An antibody Fv against a bacterial endonuclease

The target is a bacterial endonuclease, or possibly one domain of it, with this sequence: MPFVYILRCNDNSLYTGYTTDLSRRLEEHNQGTASKYTRGRRPVQFVHVEEYPDKSSALKRERAIKAMKKSAKEALLNGKITNKP

The site is a patch of β-strands flanked by helices and loops. The binder is an antibody Fv that starts as: VH: EVQLVQSGAEVKKPGESLKISCKGSGYSSDHTYFGWVRQMPGKGLEWMGIILLVGSLTRYSPSFQGQVTISADKSITTAYLQWSSLKASDTAMYYCARADSWFRSRLNHWGQGTLVTVSS VL: DIVMTQTPLSSPVTLGQPASISCRSSQSLLYDGGYTFLYWLQQRPGQPPRLLIYEVSNRASGVPDRFSGSGAGTDFTLKISRVEAEDVGVYYCMQSLQVPYTFGGGTKVEIK

This is the structural model for those sequences.
């Protein structure tokens, strides 16, 4: 299953990625073996996940989310399922 | 085939704790997330919250935030709903549901329900 | 919170005749990118709810084609073209555009 995901990093920044295995990819990010960006900003956690029927659709969405400014990404998260702690 | 099996009916007194469960079968851990829905006797449906088992990403209805705990054990594909101190007003049927999408939350598979009765 | 208002509260129907259920949301359920987060559930007597229609008009797996959904924005309709005995139960609309997810009050369909 293709996934597009957004991680919250320890500095409160957001990281957008693609994977076919959410558990493996989260582990890789937190072990420091996935991305230079998240390596220095661990721990990270999922704050958004989207499922797609095929890789092409998921990669198109990933590019669209990556092109957003942080304020637009935050609005995407806040326009959907959000509970205040 | 997809099945959600909930723990059995409970009869409790006010002030007691309770943890009920919902076990899914036939799932990948990456597709496994559960919602909880309350149906009070003779009433409609109320959404309580949702959990994605991967990373335990949780969302609560504001009405239930701080009133219940939603948790999970990914290794056995099981979600939980827990009260620290039950009230008579918690008497209801509790359904778990799985959705195909975190983003769209379709609630396309439902457990059989767990009846919780809280009375003196 | 998004308020979901269903009409009628009760819909007694002659076997084989159509039924129509209305749902109105207090704000548009259209999300950026074209998704409309409106769903229909069926709850038969003594059973858990079952998904009938997702995203306005898409039938869930195993749902007969006599069930159809339509609408846009704030106004939505579930139709049963020819009511059968097994269609007796309560029907709910639901939105998942924003937290908390909310349901309509339900419409009871029964054979008269």
């Amino acid at each position: 299953m293709p996934f597009v995901y957004i991680l919250r990093c320890n500095d409160n920044s957001l990281y957008t990625g693609y994977t076919t295995d959410l558990s493996r990819r989260l582990e890789e990010h937190n072990q420091g073996t996935a991305s230079k960006y998240t390596r220095g900003r661990r721990p990270v956690q999922f704050v958004h996940v989207e499922e797609y029927p095929d890789k092409s659709s998921a990669l198109k969405r990933e590019r669209a989310i990556k092109a957003m400014k942080k304020s637009a990404k935050e609005a995407l998260l806040n326009g959907k399922i959000t509970n205040k702690p | 085939e997809v099945q959600l099996v909930q723990s059995g009916a409970e009869v409790k007194k006010p002030g007691e704790s309770l943890k009920i469960s919902c076990k899914g079968s036939g799932y990948s851990s990456d597709h496994t997330y559960f919602g909880w829905v309350r149906q009070m006797p003779g009433k409609g449906l109320e959404w309580m919250g949702i959990i994605l088992l991967v990373g335990s990403l949780t969302r609560y209805s504001p009405s239930f935030q701080g009133q219940v705990t939603i948790s999970a054990d990914k290794s056995i594909t099981t979600a939980y709903l827990q009260w620290s101190s039950l009230k008579a007003s918690d008497t209801a049927m509790y359904y778990c549901a799985r959705a195909d999408s975190w983003f769209r939350s379709r609630l396309n598979h439902w457990g059989q329900g767990t009846l919780v009765t809280v009375s003196s | 919170d998004i308020v979901m208002t269903q009409t009628p509260l009760s819909s007694p129907v002659t076997l084989g005749q159509p039924a129509s259920i209305s749902c109105r949301s207090s704000q548009s359920l259209l999300y950026d990118g074209g998704y409309t987060f409106l769903y229909w559930l069926q709850q038969r007597p003594g059973q858990p709810p079952r998904l009938l229609i997702y995203e306005v008009s898409n039938r869930a797996s195993g749902v007969p084609d006599r069930f159809s959904g339509s609408g846009a924005g704030t106004d939505f309709t579930l139709k049963i073209s020819r009511v059968e005995a097994e269609d007796v139960g309560v029907y709910y609309c639901m939105q998942s555009l924003q937290v908390p997810y909310t349901f309509g009050g339900g419409t009871k369909v029964e054979i008269k």

Binder residues carry HC or LC for heavy or light chain, and unprefixed residues are the target's. Numbering is sequential along each chain. All structures and binding effects here are computed rather than measured, and may be mistaken.

At the outset, HC Val54 and HC Leu57 cover a hydrophobic patch made by Leu22, Phe46 and Val47. Further along the strand, HC Phe103 lies against His48 and Glu50, and HC Ser101 hydrogen-bonds to Glu51. HC His31 rests on Met1 and Phe3, while HC Asp30 and HC Lys74 hydrogen-bond to Ser23.

HC Ser101Lys, in CDR-H3, is predicted to improve binding. The serine's hydrogen bond to Glu51 goes and the lysine only grazes that residue, while the LC Val99 backbone gains a hydrogen bond to Lys80. A positive charge near the glutamate may help even without a salt bridge. This variant becomes the running best.

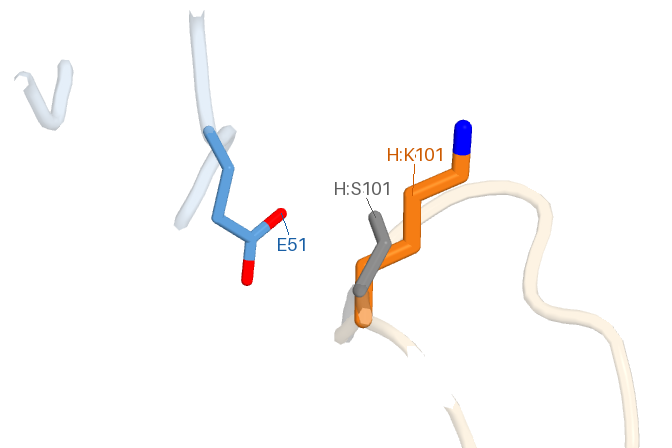
HC Ser101Lys beside Glu51, with the old side chain gray, the new one orange and the target blue. These views use one predicted model apiece and draw its polar contacts as dashes; the discussion ignores those that don't recur across predictions.

With HC Leu57Thr in CDR-H2 and HC Arg104Ser in CDR-H3, the binder is expected to bind far less tightly. The leucine covers Phe46 and Val47, whereas the arginine only brushes Ile81. The variant cannot be placed reliably on the target. Lost hydrophobic cover is a plausible cause, but the two effects cannot be separated.

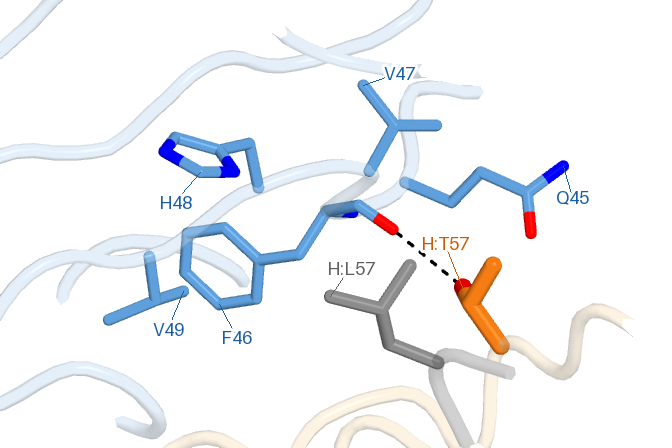
HC Leu57Thr with the target stretch from Gln45 to Val49.

Together, HC Leu57Tyr and the CDR-H3 substitution HC Trp102Tyr sharply decrease predicted affinity. In the running best, the leucine and tryptophan cover the strand from Phe46 to Val49. No dependable pose emerges with the tyrosines, which may fit poorly at either position.

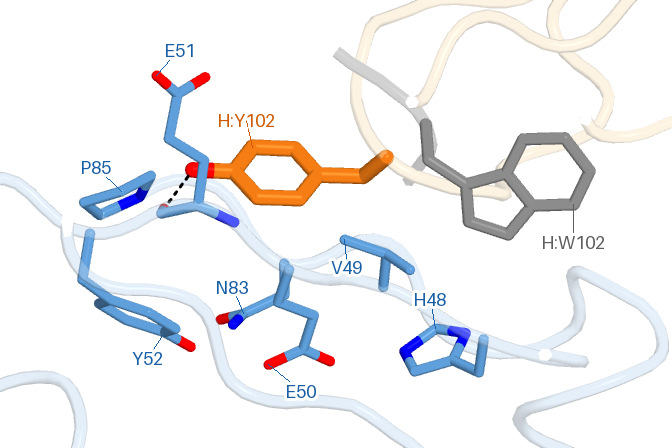
HC Trp102Tyr with His48 to Tyr52, Asn83 and Pro85.

Introduced alone, HC Trp102Asn greatly impairs modelled binding. The indole lies against His48 and Val49, and with asparagine the binding mode becomes uncertain. A small polar amide probably cannot replace that broad surface.

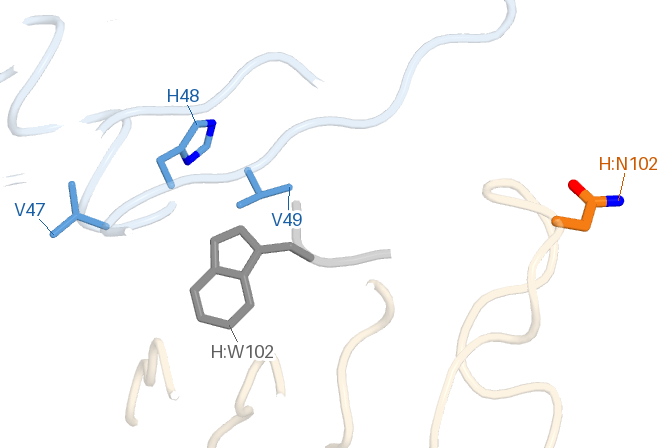
HC Trp102Asn laid onto the earlier pose, beside Val47, His48 and Val49.

With HC His31Asn in CDR-H1 and the reversion HC Lys101Ser, binding is expected to be much weaker. The histidine sits against Phe3, which asparagine scarcely reaches. The restored serine does not recover its bond to Glu51, and the LC Val99 bond to Lys80 disappears. Giving up the lysine probably costs something, so the histidine's share is unclear.

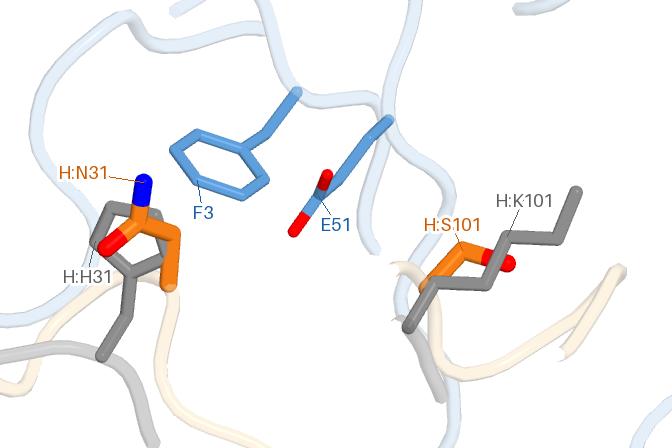
HC His31Asn and HC Lys101Ser with Phe3 and Glu51.

The HC Trp102Leu change decreases computed affinity. The binder adopts a different pose, in which leucine leaves His48 and Val49 for Ile81, Thr82 and Asn83, and its backbone hydrogen-bonds to Glu51. Hydrophobicity alone seems insufficient to stand in for tryptophan.

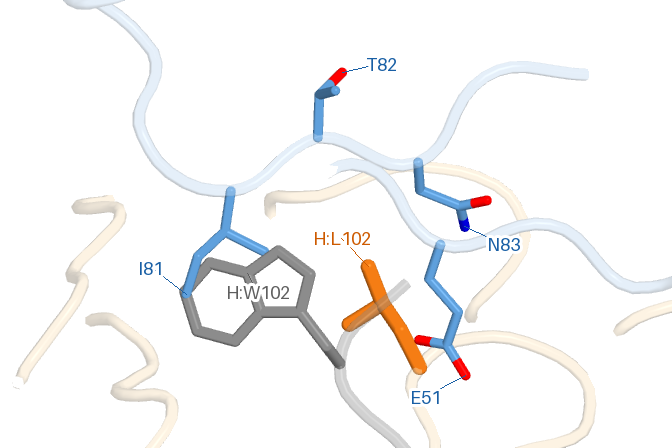
HC Trp102Leu with Glu51 and Ile81 to Asn83, the old binder laid onto the new pose.

HC Phe103Arg, in CDR-H3, is predicted to impair binding severely. The ring's contacts with His48, Glu50 and Leu76 give way to a backbone hydrogen bond to Glu51. As the pose shifts, HC Leu57 takes over His48 and Val49 from HC Trp102, and LC Val99 loses its bond to Lys80. Although Glu50 is acidic, this spot appears to value ring packing over an opposite charge.

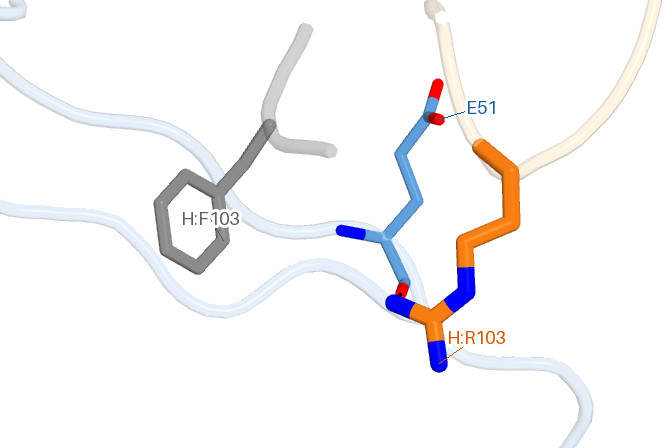
HC Phe103Arg beside Glu51, the old binder laid onto the new pose.

With HC Trp102Gly and, in CDR-L3, LC Gln98Asn, the binder is expected to hold on far less tightly. Glycine gives up the packing on His48 and Val49 and just skims Glu51. The glutamine lies along Lys80 and Ile81 and hydrogen-bonds to the Ile81 backbone, while the shorter asparagine merely grazes Asn83. The pose moves, and new contacts from HC Leu57 and LC Tyr31 apparently cannot offset further losses at HC Arg59 and HC Phe103. Either substitution could be responsible.

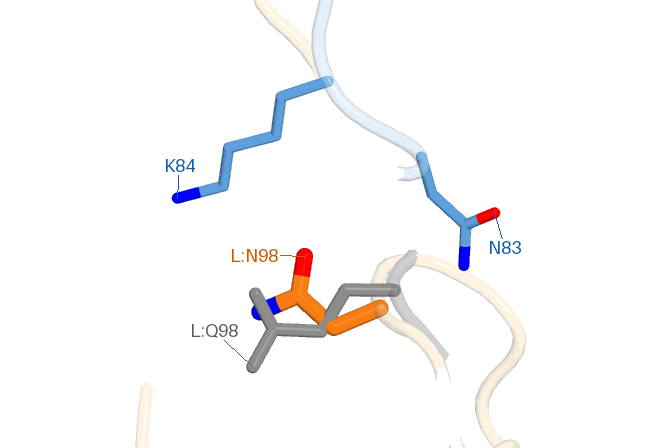
LC Gln98Asn near Asn83 and Lys84, the old binder laid onto the new pose.

Combining HC Arg59His, in CDR-H2, with HC Phe103Thr greatly decreases predicted affinity. The pair removes the arginine that hydrogen-bonds to the Leu77 backbone and the ring that meets His48, Glu50 and Leu76. The resulting complex is too uncertain to say what replaces them.

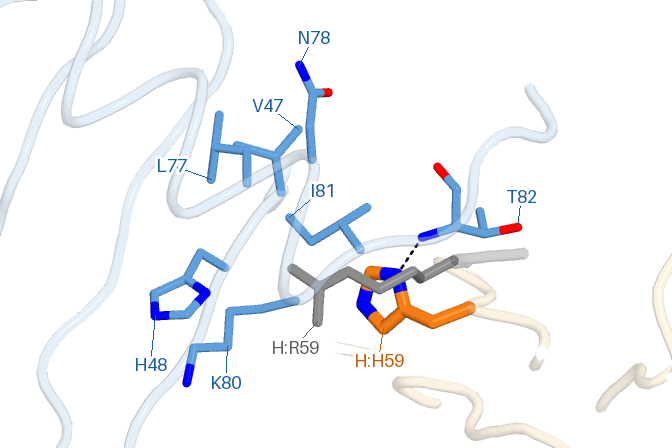
HC Arg59His with target residues including His48, Leu77 and Asn78.

Introduced together, HC Trp102Tyr and HC Phe103Tyr strongly impair modelled binding. The original rings cover His48 to Glu50 and Leu76, and the tyrosines yield no trustworthy pose. Aromatic character alone seems inadequate, perhaps because one ring shrinks or because the added hydroxyls are costly to bury.

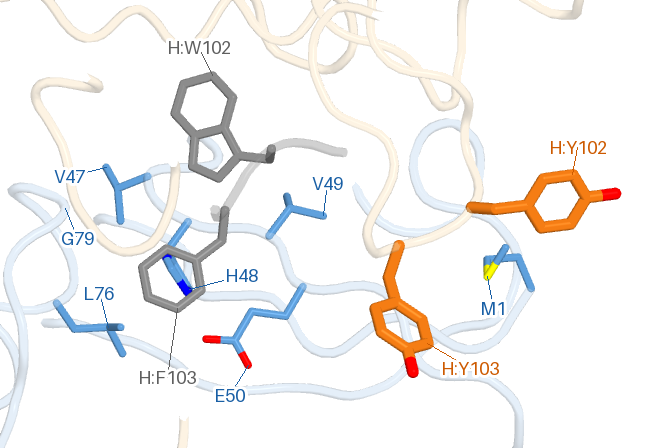
HC Trp102Tyr and HC Phe103Tyr laid onto the earlier pose, near Val47 to Glu50 and Leu76.

With LC Gln98Lys, much weaker binding is expected. Lysine keeps no lasting contact, forfeiting the glutamine's packing and its bond to the Ile81 backbone. In the shifted pose, HC Trp102 gains a backbone bond to Glu51 but leaves His48, HC Arg59 releases Leu77, and HC Phe103 leaves Leu76. Loss of the amide, or repulsion from Lys80, could explain this.

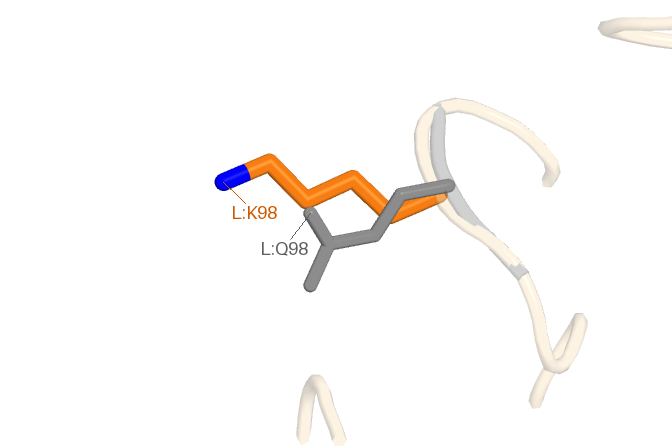
LC Gln98Lys, the old binder laid onto the new pose, with no target residue close enough to draw.

The pairing of HC Arg59Met with LC Pro100Asp, in CDR-L3, increases predicted affinity. Methionine trades the bond to the Leu77 backbone for packing against Asn78. The proline only brushes Lys80, and the aspartate has no persistent partner. Elsewhere, HC Leu57 picks up His48, HC Trp102 exchanges His48 for a backbone bond to Glu51, and HC Phe103 moves from His48 and Leu76 to Ile81. Both substitutions make the binder less positive near Lys80, which may help, but neither can be credited alone. Both join HC Lys101 in the running best.

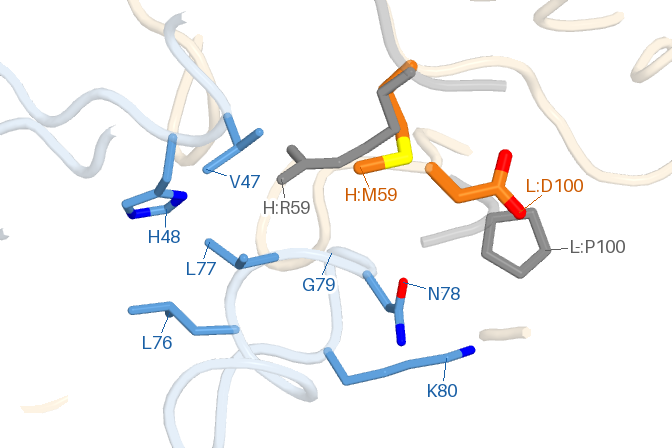
HC Arg59Met and LC Pro100Asp with Val47, His48 and Leu76 to Lys80.

HC Tyr33Leu, in CDR-H1, is predicted to impair binding greatly. The tyrosine both lies against Glu51 and hydrogen-bonds to it. Leucine has neither ring nor hydroxyl, which may be why the variant finds no well-defined pose.

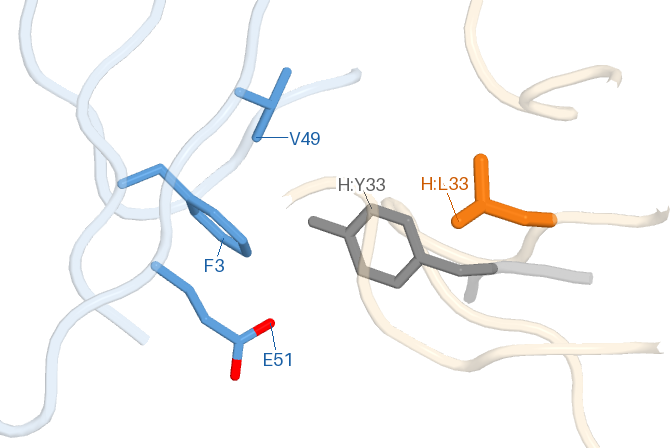
HC Tyr33Leu with Phe3, Val49 and Glu51.

With LC Tyr31Asn, in CDR-L1, the binder is expected to bind far less tightly. The tyrosine leans on Ile81, and without it the placement becomes unreliable. A short amide is probably a poor partner for that aliphatic side chain.

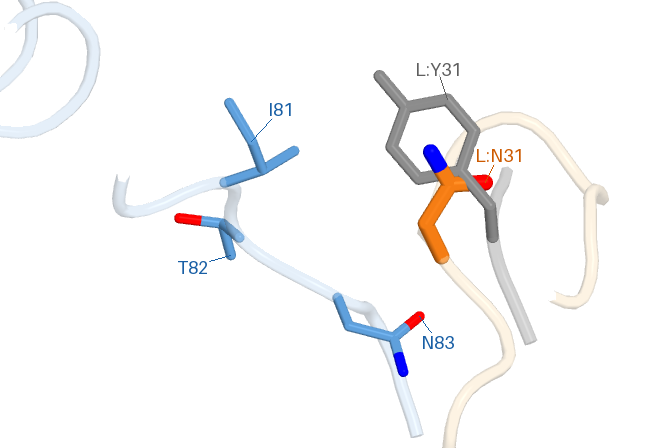
LC Tyr31Asn laid onto the earlier pose, beside Ile81, Thr82 and Asn83.

The HC Lys101Arg change leaves computed affinity about the same. Lysine now rests against Glu51, and arginine does likewise, suggesting that either long, positive side chain serves. The running best keeps lysine.

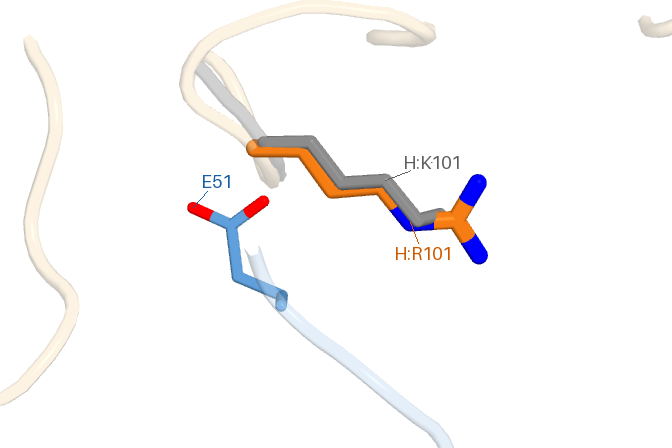
HC Lys101Arg beside Glu51.

Introduced together, HC Asp100Asn in CDR-H3 and LC Leu30Thr in CDR-L1 severely impair predicted binding. The aspartate makes only glancing contact with Glu51, as does the leucine with Asn83, yet the variant has no reliable pose. The contacts do not explain this, though either residue might support its loop's shape.

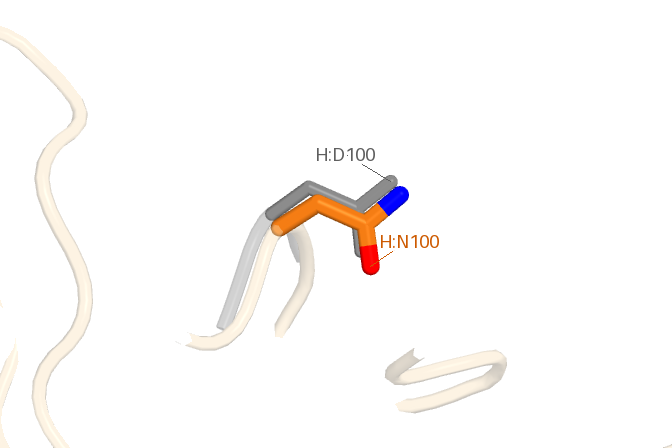
HC Asp100Asn laid onto the earlier pose, with no target residue close enough to draw.

With HC Trp102Ile, binding is expected to be far weaker. The tryptophan's contact is now a backbone hydrogen bond to Glu51, which isoleucine could in principle keep, but the variant cannot be positioned with confidence. Perhaps the indole shapes CDR-H3 in a way smaller side chains cannot.

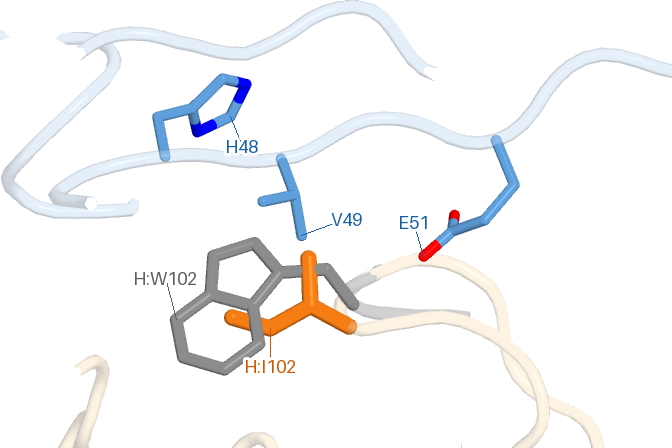
HC Trp102Ile laid onto the earlier pose, near His48, Val49 and Glu51.

The HC Leu57Asp change sharply decreases modelled affinity. Leucine covers Phe46, Val47 and His48, and aspartate leaves the pose unresolved. Burying a carboxylate against this largely nonpolar patch is probably costly.

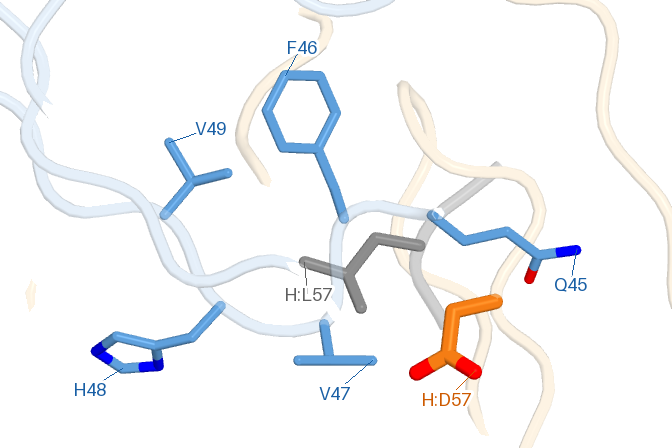
HC Leu57Asp with the target stretch from Gln45 to Val49.

The best design overall carries HC Arg59Met, HC Ser101Lys and LC Pro100Asp. It is predicted to bind far better than the start, with a confidently modelled interface, and its sequence is: VH: EVQLVQSGAEVKKPGESLKISCKGSGYSSDHTYFGWVRQMPGKGLEWMGIILLVGSLTMYSPSFQGQVTISADKSITTAYLQWSSLKASDTAMYYCARADKWFRSRLNHWGQGTLVTVSS VL: DIVMTQTPLSSPVTLGQPASISCRSSQSLLYDGGYTFLYWLQQRPGQPPRLLIYEVSNRASGVPDRFSGSGAGTDFTLKISRVEAEDVGVYYCMQSLQVDYTFGGGTKVEIK

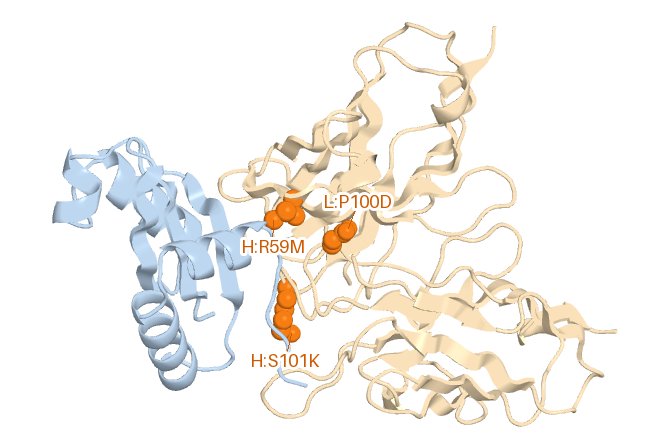
The final complex, target pale blue and binder pale orange, with side chains that differ from the start as orange spheres.

For this target, the predictions favor a binder that covers the strand from Phe46 to Glu51 while holding the loop around Ile81. The nonpolar part of the strand takes aliphatic side chains, namely HC Leu57 and its untested neighbors HC Leu52 and HC Val54. Glu51 is best served by the ring and hydroxyl of HC Tyr33, with lysine or arginine at HC position 101. HC Trp102 and HC Phe103 are favored over every replacement tried. At the loop, the preference is for the ring of LC Tyr31 and the neutral amide of LC Gln98, with HC Met59 and LC Asp100 adopted as a pair.

The predictions argue against shrinking the interface aromatics, against aspartate at HC position 57, and against positive charge in place of HC Phe103 or LC Gln98. They also counsel care with loop residues that hardly reach the target, since even changes there can weaken predicted binding sharply.